# Mutating an antibody Fv against a PadR family regulator

The target was a PadR family transcriptional regulator from a Candidatus Bathyarchaeota archaeon, possibly a single domain of the protein.

Target sequence: MKPELKPTVQERSLKAFLDLAILCALTDHPMTGYEINRLFLKKHRIFIGPSTIYSKLTSMERKGWIECIRNKAGRVYGLTEKGRKIAAKMADITREIQGFIRIMLKCRD

Starting heavy and light variable domains: VH: EVQLVESGGGLVQPGGSLRLSCAASGFTFDDYYYHWVRQAPGKGLEWVGLIRTDTGEKIYDPKFQDRATISADNSKNTAYLQMNSLRAEDTAVYYCARGDATLMLYWGQGTLVTVSS VL: DIQMTQSPSSLSASVGDRVTITCRASRDIYNRLNWYQQKPGKAPKVLIYYANRLAEGVPSRFSGSGSGTDYTLTISSLQPEDFATYYCLQNDYSPQTFGQGTKVEIK

Structure prediction before any mutation:
Amino acid sequence: MKPELKPTVQERSLKAFLDLAILCALTDHPMTGYEINRLFLKKHRIFIGPSTIYSKLTSMERKGWIECIRNKAGRVYGLTEKGRKIAAKMADITREIQGFIRIMLKCRD
Amino acid sequence: EVQLVESGGGLVQPGGSLRLSCAASGFTFDDYYYHWVRQAPGKGLEWVGLIRTDTGEKIYDPKFQDRATISADNSKNTAYLQMNSLRAEDTAVYYCARGDATLMLYWGQGTLVTVSS
Amino acid sequence: DIQMTQSPSSLSASVGDRVTITCRASRDIYNRLNWYQQKPGKAPKVLIYYANRLAEGVPSRFSGSGSGTDYTLTISSLQPEDFATYYCLQNDYSPQTFGQGTKVEIK
């Protein structure tokens, strides 16, 4: 089997920072895993497989960043207080990521 | 620090109505959920419902849904529980709690509602 | 509704004893279970959330374990201030439901 859709830089980046991207998606309101994936598809034209989304949601719940609220819409995920604190620092986190990536990919030295 | 104070309890006749208040003080970064929990004298805890204060979304235990209304006034940092058609079985201490939807972290002292003729 | 059955309903123990309280859910709740402590005349206080996470400021003698339908609160060495009623709460399915409580008394 060969990968028919090689990851782009955008797709690789979304997958590498998927937990942070999910935190940002949940800032406005709680969502199901399905809604999160539809958001990424609509906004970025990137499809993340359901098993990958739910695996990440499970790990984030175990870290206490998100919580699962079951209601008529199914399993709906939202930010906890801890998750909201991390999301509030996203500008700082983004600067650290950009700084590290610039150093890591510096080919001349 | 977050502090919660319930008020509005008291004696009420069967069939009557009561509105309980839960006034929050202190400033927290993300205080989106208020829960109501009650406890009949000498009995266990019973979850009544919650409100998400930023969206107004409410979730109730179905057995209260036709006669309970949970609301919030964010300008007053206050949550409310309106109970109608009260019965003797509704006699309880009513607590509010604040936190995440799945974590009731900060609790008030409770307010006693007595339903008696 | 998910039924939560606590065991035992009450127990007597001495200071220093290891105390174990169990909750059984009527179906899987995927670790979405909290433990609360309530002293007479006081509001409840969360001890454990998400089955095994110790809440801020709670002594390390308290621990939670379990999975699926069976969950346990353990007090490794009972202290005089641990006199209380303990409740489990599931928050996987609406409505959230408490167990009936376990009263811990000192001998």
């Amino acid at each position: 089997m060969k990968p028919e859709l090689k990851p782009t830089v955008q797709e690789r980046s979304l997958k590498a920072f998927l937990d942070l991207a999910i935190l940002c998606a949940l800032t406005d309101h709680p969502m199901t895993g399905y809604e999160i994936n539809r958001l990424f598809l609509k906004k970025h034209r990137i499809f993340i497989g359901p098993s990958t989304i739910y695996s990440k949601l499970t790990s984030m719940e175990r870290k206490g960043w998100i919580e699962c609220i079951r209601n008529k819409a199914g399993r709906v995920y939202g930010l906890t207080e801890k998750g909201r604190k991390i999301a509030a620092k996203m500008a700082d986190i983004t600067r650290e990521i950009q700084g590290f990536i610039r150093i890591m990919l510096k080919c001349r030295d | 620090e977050v502090q919660l104070v319930e008020s509005g309890g008291g004696l009420v006749q069967p069939g009557g109505s009561l509105r309980l208040s839960c006034a929050a003080s202190g400033f927290t970064f993300d205080d989106y959920y208020y829960h109501w929990v009650r406890q009949a004298p000498g009995k266990g805890l019973e979850w009544v419902g919650l409100i998400r204060t930023d969206t107004g979304e409410k979730i109730y235990d179905p057995k209260f849904q036709d006669r309970a209304t949970i609301s919030a006034d964010n300008s007053k940092n206050t949550a409310y529980l309106q109970m109608n058609s009260l019965r003797a079985e509704d006699t309880a201490v009513y607590y509010c709690a604040r936190g995440d939807a799945t974590l009731m972290l900060y609790w008030g002292q409770g307010t006693l509602v007595t339903v008696s003729s | 509704d998910i039924q939560m059955t606590q065991s035992p309903s009450s127990l007597s123990a001495s200071v220093g004893d290891r105390v174990t309280i169990t909750c059984r859910a009527s179906r899987d709740i995927y670790n979405r279970l909290n433990w609360y402590q309530q002293k007479p005349g006081k509001a409840p206080k969360v001890l454990i959330y998400y089955a095994n996470r110790l809440a801020e400021g709670v002594p390390s003698r308290f621990s939670g374990s379990g999975s699926g339908t069976d969950y346990t609160l353990t007090i490794s060495s009972l202290q005089p201030e641990d006199f209380a009623t303990y409740y489990c709460l599931q928050n996987d399915y609406s409505p959230q439901t408490f167990g009936q409580g376990t009263k811990v008394e000192i001998k």

The site centred on a target strand running from Glu67 to Arg70. Around it lay helical surfaces bearing Glu61, Arg62, Glu81 and Arg84, and a loop containing Pro30. In the starting design, CDR-H3 lay against the strand and reached Glu81 and Arg84, while the light chain met Glu61, Arg62 and Arg70.

All structures and binding outcomes were computational estimates, and none was measured. Residues are numbered sequentially along each chain, and each variant was made from and compared with the working design, the best sequence up to that point.

Variant 1. The sequence containing heavy Y33W was predicted to bind the target far more loosely. Heavy Tyr33, in CDR-H1, had only grazed target Pro30 and Glu67, and with tryptophan no reliable complex could be modelled. The larger indole may not have fitted the space available. Tyrosine was retained.

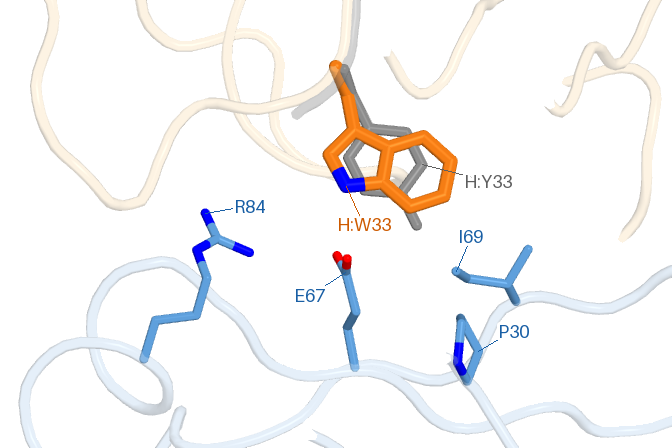
Heavy Y33W overlaid on the earlier pose near target Pro30, Glu67, Ile69 and Arg84, with the old side chain gray, the new one orange and target residues blue. Each close-up shows one of several predicted models, with close polar atoms joined by dashes; some don't hold up in repeat predictions, and the text doesn't count them.

Variant 2. When introduced into this binder, heavy Y32V severely impaired predicted binding and was discarded. Heavy Tyr32 of CDR-H1 had rested against target Arg84, whereas the valine variant had no convincing placement. A short, branched side chain probably could not replace the reach and flat face of the ring.

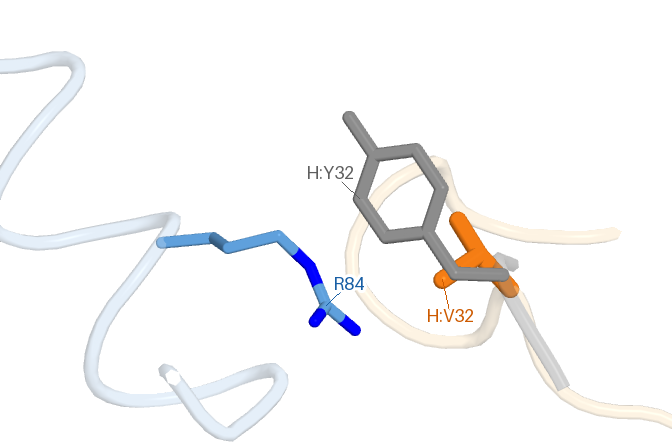
Heavy Y32V overlaid on the earlier pose beside target Arg84.

Variant 3. In this binder, heavy T55Y boosted predicted binding. Heavy Thr55 in CDR-H2 had made no lasting contact, but tyrosine lay against target His29 and Pro30, suggesting that its ring bridged a gap to that loop. Nearby, heavy Tyr32 exchanged its packing on target Arg84 for a hydrogen bond to Glu81, and heavy Arg52 left Pro30 and lay near the like-charged Arg84. The mutation entered the working design.

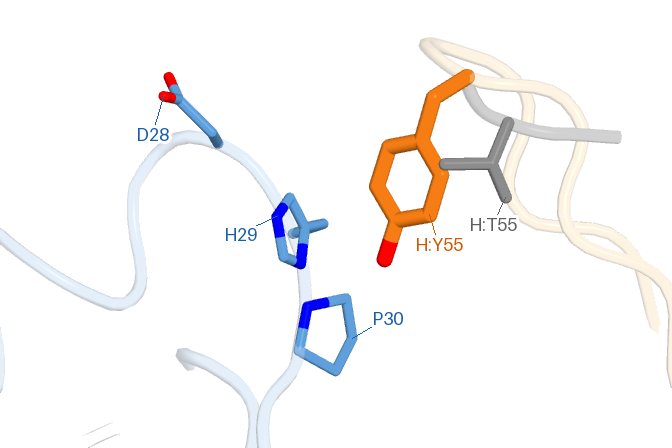
Heavy T55Y with target Asp28, His29 and Pro30.

Variant 4. With light D92E + Y93T, computed affinity was neither appreciably raised nor lowered. In CDR-L3, Glu92 preserved the aspartate's backbone hydrogen bond and salt bridge to target Arg70 and added a salt bridge to Arg75. Light Thr93 still touched Arg70 but lacked the tyrosine's contact with target Asn71. Gain and loss may have cancelled, and neither mutation was kept.

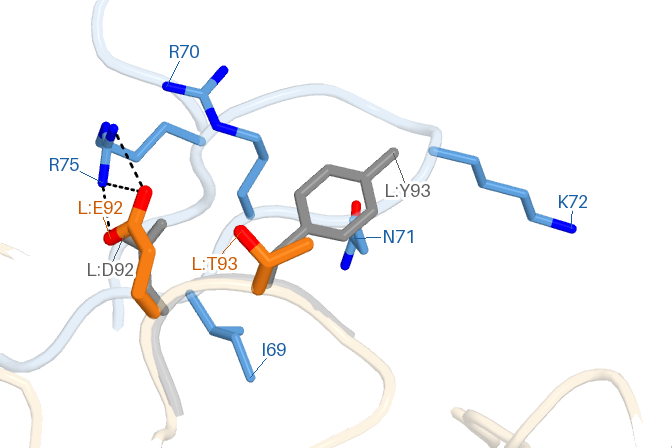
Light D92E + Y93T with target Arg70, Asn71 and Arg75.

Variant 5. The binder carrying heavy D100R + light S94Q was predicted to underperform the working design by a wide margin. Heavy Asp100 in CDR-H3 had contacted target Thr80, hydrogen-bonded to the Glu81 backbone and paired with Arg84, while light Ser94 had shared a backbone hydrogen bond with target Arg70. No dependable pose remained. Repulsion between the new arginine and Arg84 was a plausible cause, but the mutations were not tested separately, and both were dropped.

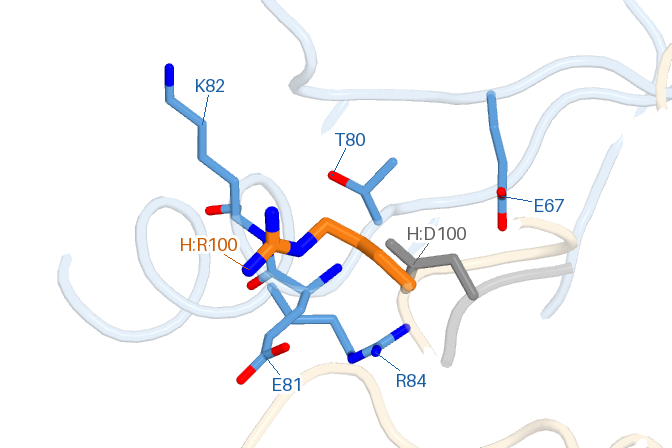
Heavy D100R overlaid on the earlier pose near target Glu67, Thr80, Glu81 and Arg84.

Variant 6. Heavy Y33S + Y55W amounted to a large downgrade in modelled binding. The pair removed the ring that skimmed target Pro30 and Glu67 and enlarged the one against His29 and Pro30, leaving the complex uncertain. Since both larger and smaller replacements of heavy Tyr33 had accompanied losses, that tyrosine may have helped shape the binding loops, although heavy Trp55 could also have been responsible here. Both tyrosines stayed.

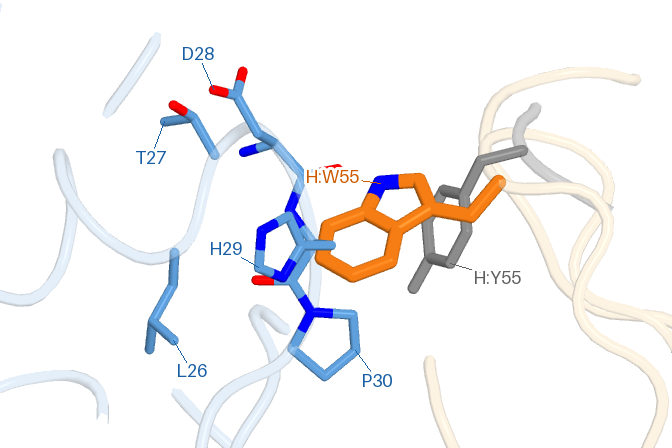
Heavy Y55W overlaid on the earlier pose beside target Leu26 through Pro30.

Variant 7. The sequence containing light N31Y + N91T was predicted to bind more tightly. Light position 31, in CDR-L1, had no persistent target contact before or after, and position 91, in CDR-L3, only brushed target Cys68 and Ile69 in either form. The contacts therefore did not explain the gain, and neither mutation could be credited alone. Both joined heavy T55Y in the working design.

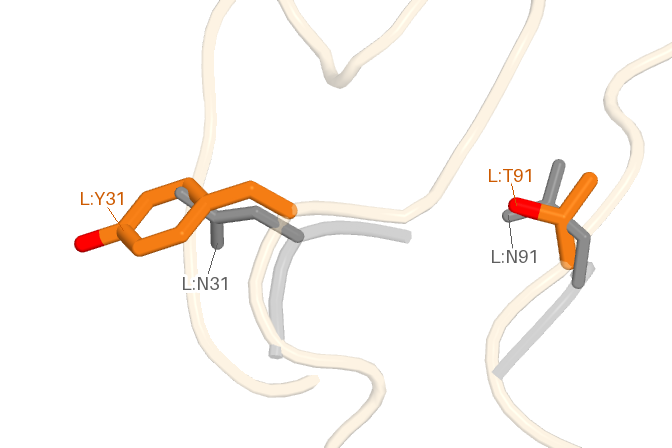
Light N31Y + N91T, with no target residue near enough to be drawn.

Variant 8. Introducing light Y93E had essentially no effect on predicted binding. Light Tyr93 had leaned on target Arg70 and Asn71, whereas glutamate formed a salt bridge with Arg70. Light Asp92 also gained a bridge to target Arg75, but heavy Tyr55 and Thr102 lost their packing on target Pro30 and Ile69, respectively. The added ion pairs apparently did no more than offset the lost packing, and tyrosine remained.

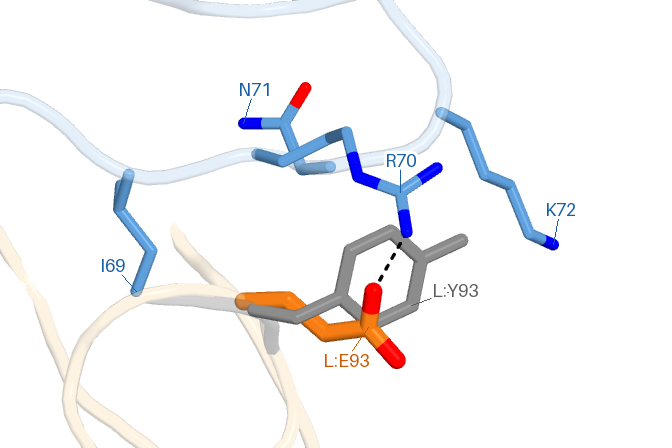
Light Y93E with target Ile69, Arg70, Asn71 and Lys72.

Variant 9. In this binder, light R32F + Y50D sharply reduced expected binding. Light Arg32 in CDR-L1 had formed a salt bridge with target Glu61 and touched Cys68, while light Tyr50 in CDR-L2 had covered target Glu61 and Arg62. The variant could not be placed with confidence. Removing a positive partner of Glu61 while adding a negative neighbour probably made this patch repulsive, and the pair was rejected.

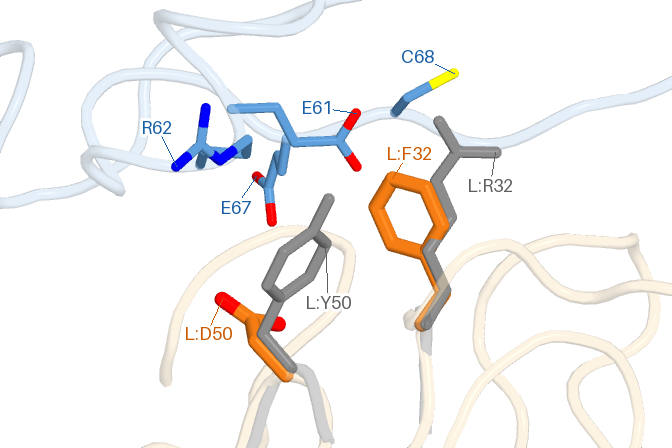
Light R32F + Y50D overlaid on the earlier pose near target Glu61, Arg62, Glu67 and Cys68.

Variant 10. With heavy Y55T + light A55E, computed affinity fell far below that of the working design. Restoring threonine removed the packing on target His29 and Pro30, while light position 55, in CDR-L2, made no stable contact as either residue. The pose shifted, and the light chain lost contacts with target Glu61, Arg70 and Asn71. The result agreed with variant 3 on the value of heavy Tyr55, though the glutamate may have added to the loss. Neither mutation was adopted.

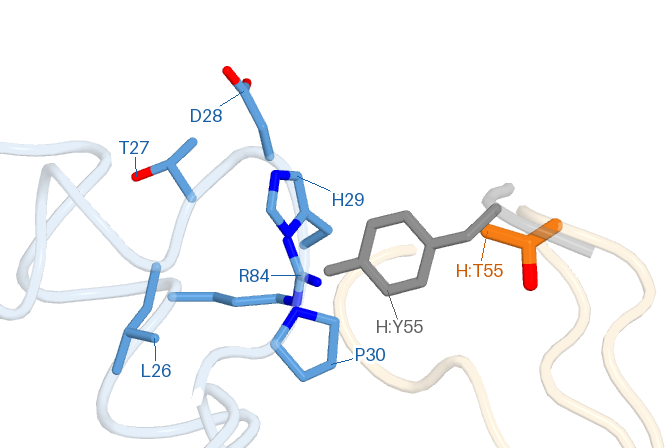
Heavy Y55T with target Asp28, His29, Pro30 and Arg84.

Variant 11. The binder with light Y50R greatly underperformed the working design in the predictions and was set aside. Arginine gained a salt bridge to target Glu61 but gave up the tyrosine's packing on Arg62. Light Arg53 and Ser94 also lost their hydrogen bonds to the target backbone at Glu61 and Arg70. An extra positive charge near light Arg32 and Arg53 may have cost more than its salt bridge returned.

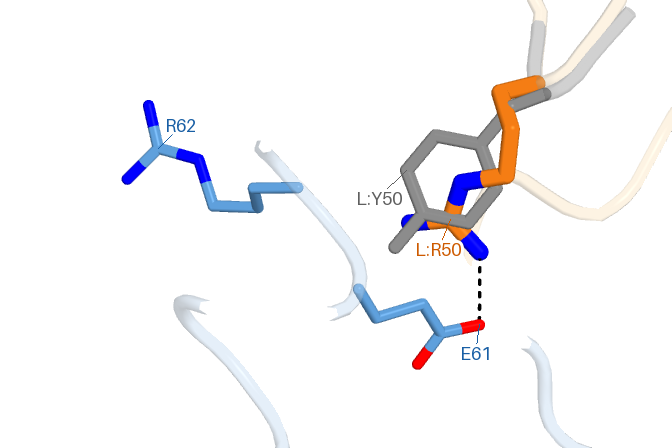
Light Y50R with target Glu61 and Arg62.

Variant 12. Light D28R represented a major downgrade in predicted binding. Light Asp28, in CDR-L1, had made only glancing contact with target Arg70, yet the arginine variant yielded no trustworthy complex. Charges act beyond touching distance, so the reversal may have turned attraction to Arg70 into repulsion. Aspartate was kept.

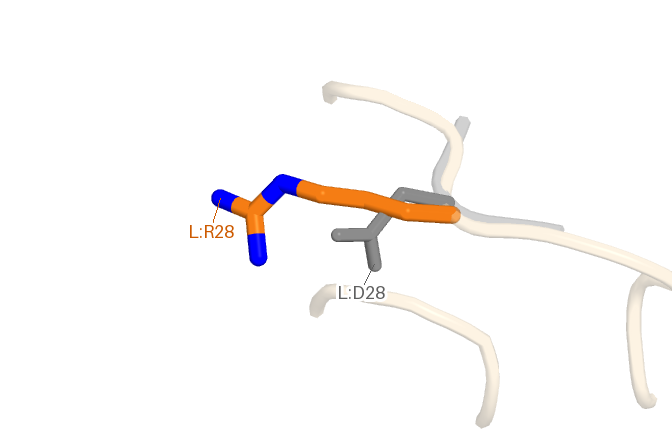
Light D28R overlaid on the earlier pose, with no target residue near enough to be drawn.

Variant 13. The sequence containing heavy E57I + I59T was computed to bind more tightly. In CDR-H2, Glu57 had scarcely reached target Pro30, whereas isoleucine packed against it, a suitable pairing of nonpolar surfaces. Heavy position 59 had no consistent contact in either form. The new packing was thus the likelier explanation, although it was not isolated. Both mutations were carried forward.

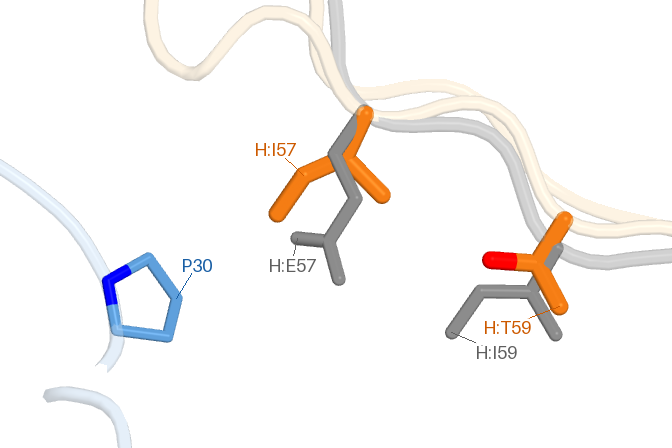
Heavy E57I + I59T with target Pro30.

Variant 14. When introduced into the working design, heavy D100E impaired predicted binding and was not retained. Glutamate kept the contact with target Thr80 and the hydrogen bond to the Glu81 backbone, but its charge now lay close to Glu81 as well as Glu67. The extra methylene probably carried the carboxylate into greater repulsion. Heavy Tyr55 and light Asp92 also lost packing on target Pro30 and Arg70, respectively.

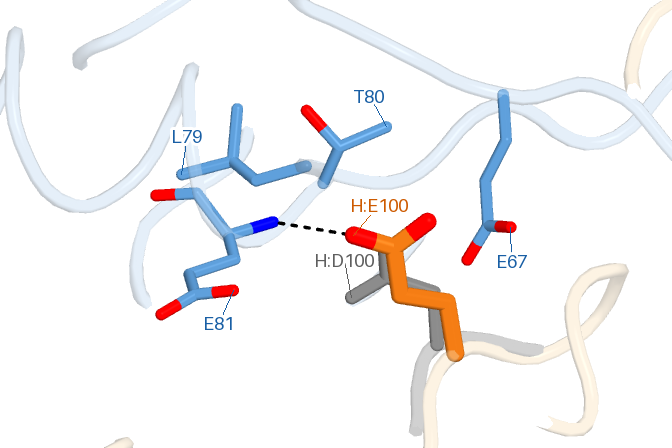
Heavy D100E with target Glu67, Leu79, Thr80 and Glu81.

Variant 15. In this binder, light D92N greatly reduced modelled binding. Light Asp92 had held target Arg70 through packing, a backbone hydrogen bond and a salt bridge, and with asparagine no credible arrangement emerged. Because asparagine has nearly the same shape, and glutamate had been tolerated in variant 4, the negative charge appeared to be the important feature. Aspartate stayed.

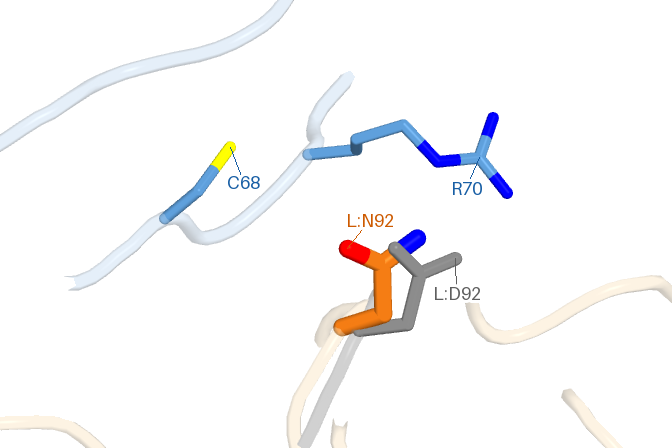
Light D92N overlaid on the earlier pose near target Cys68 and Arg70.

Variant 16. Heavy D100F was a steep downgrade in predicted binding and was discarded. Phenylalanine spread across target Leu79, Thr80, Glu81 and Arg84, but lacked the aspartate's hydrogen bond to the Glu81 backbone. Heavy Asp31 gained a salt bridge to Arg84, while heavy Tyr55 lost contact with target Asp28 and Pro30, and heavy Thr102 with Ile69. The broader local packing seemingly could not repay a lost hydrogen bond and disturbed neighbours.

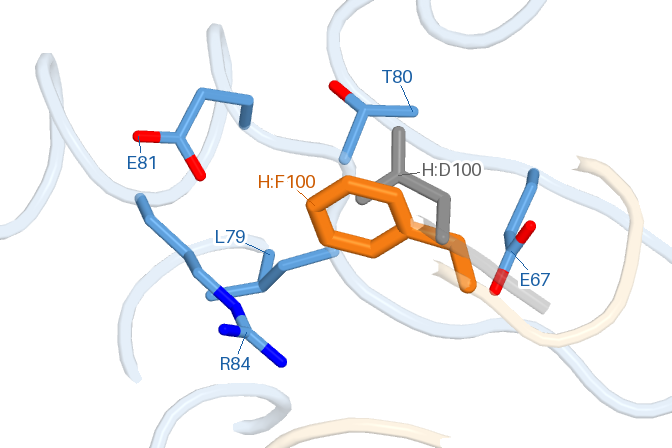
Heavy D100F with target Glu67, Leu79, Thr80, Glu81 and Arg84.

The best design overall was variant 13, which carried heavy T55Y + E57I + I59T and light N31Y + N91T. It was predicted to bind far better than the starting design, and its interface was modelled with confidence.

Final sequences: VH: EVQLVESGGGLVQPGGSLRLSCAASGFTFDDYYYHWVRQAPGKGLEWVGLIRTDYGIKTYDPKFQDRATISADNSKNTAYLQMNSLRAEDTAVYYCARGDATLMLYWGQGTLVTVSS VL: DIQMTQSPSSLSASVGDRVTITCRASRDIYYRLNWYQQKPGKAPKVLIYYANRLAEGVPSRFSGSGSGTDYTLTISSLQPEDFATYYCLQTDYSPQTFGQGTKVEIK

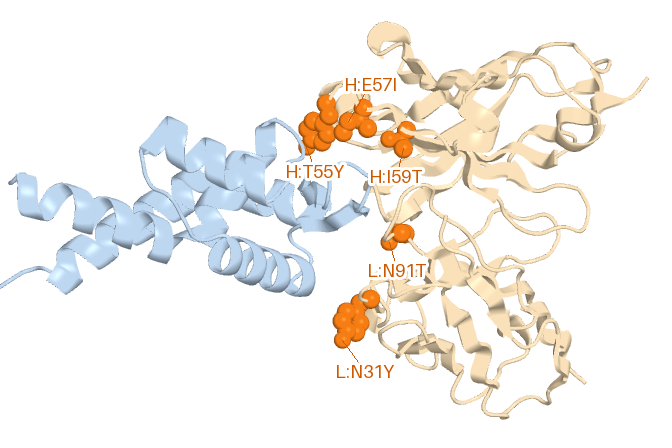
The whole final complex, with the target pale blue, the binder pale orange and side chains that differ from the start shown as orange spheres.

For this target, the predictions favored a binder that hydrogen-bonded along the central strand, with heavy Ala101 and Thr102 at target Glu67 and light Asp92 and Ser94 at target Arg70. They favored an acid at light position 92, and a short aspartate at heavy position 100 to meet the target's Glu81 backbone. The target loop around Pro30 was best matched by aromatic and aliphatic side chains, heavy Tyr55 and probably Ile57. The helical surfaces were served by heavy Tyr32 at target Glu81 and by light Arg32 and Tyr50 at target Glu61. Light Tyr31 and Thr91 were favored as a pair for reasons the contacts did not show, and light position 93 tolerated change.

The same predictions argued against replacing heavy Tyr32 or Tyr33, enlarging heavy Asp100, neutralizing light Asp92, or placing arginine at light position 28 or 50. They gave no reward for a new salt bridge or broader packing when it came at the expense of hydrogen bonds to the target backbone.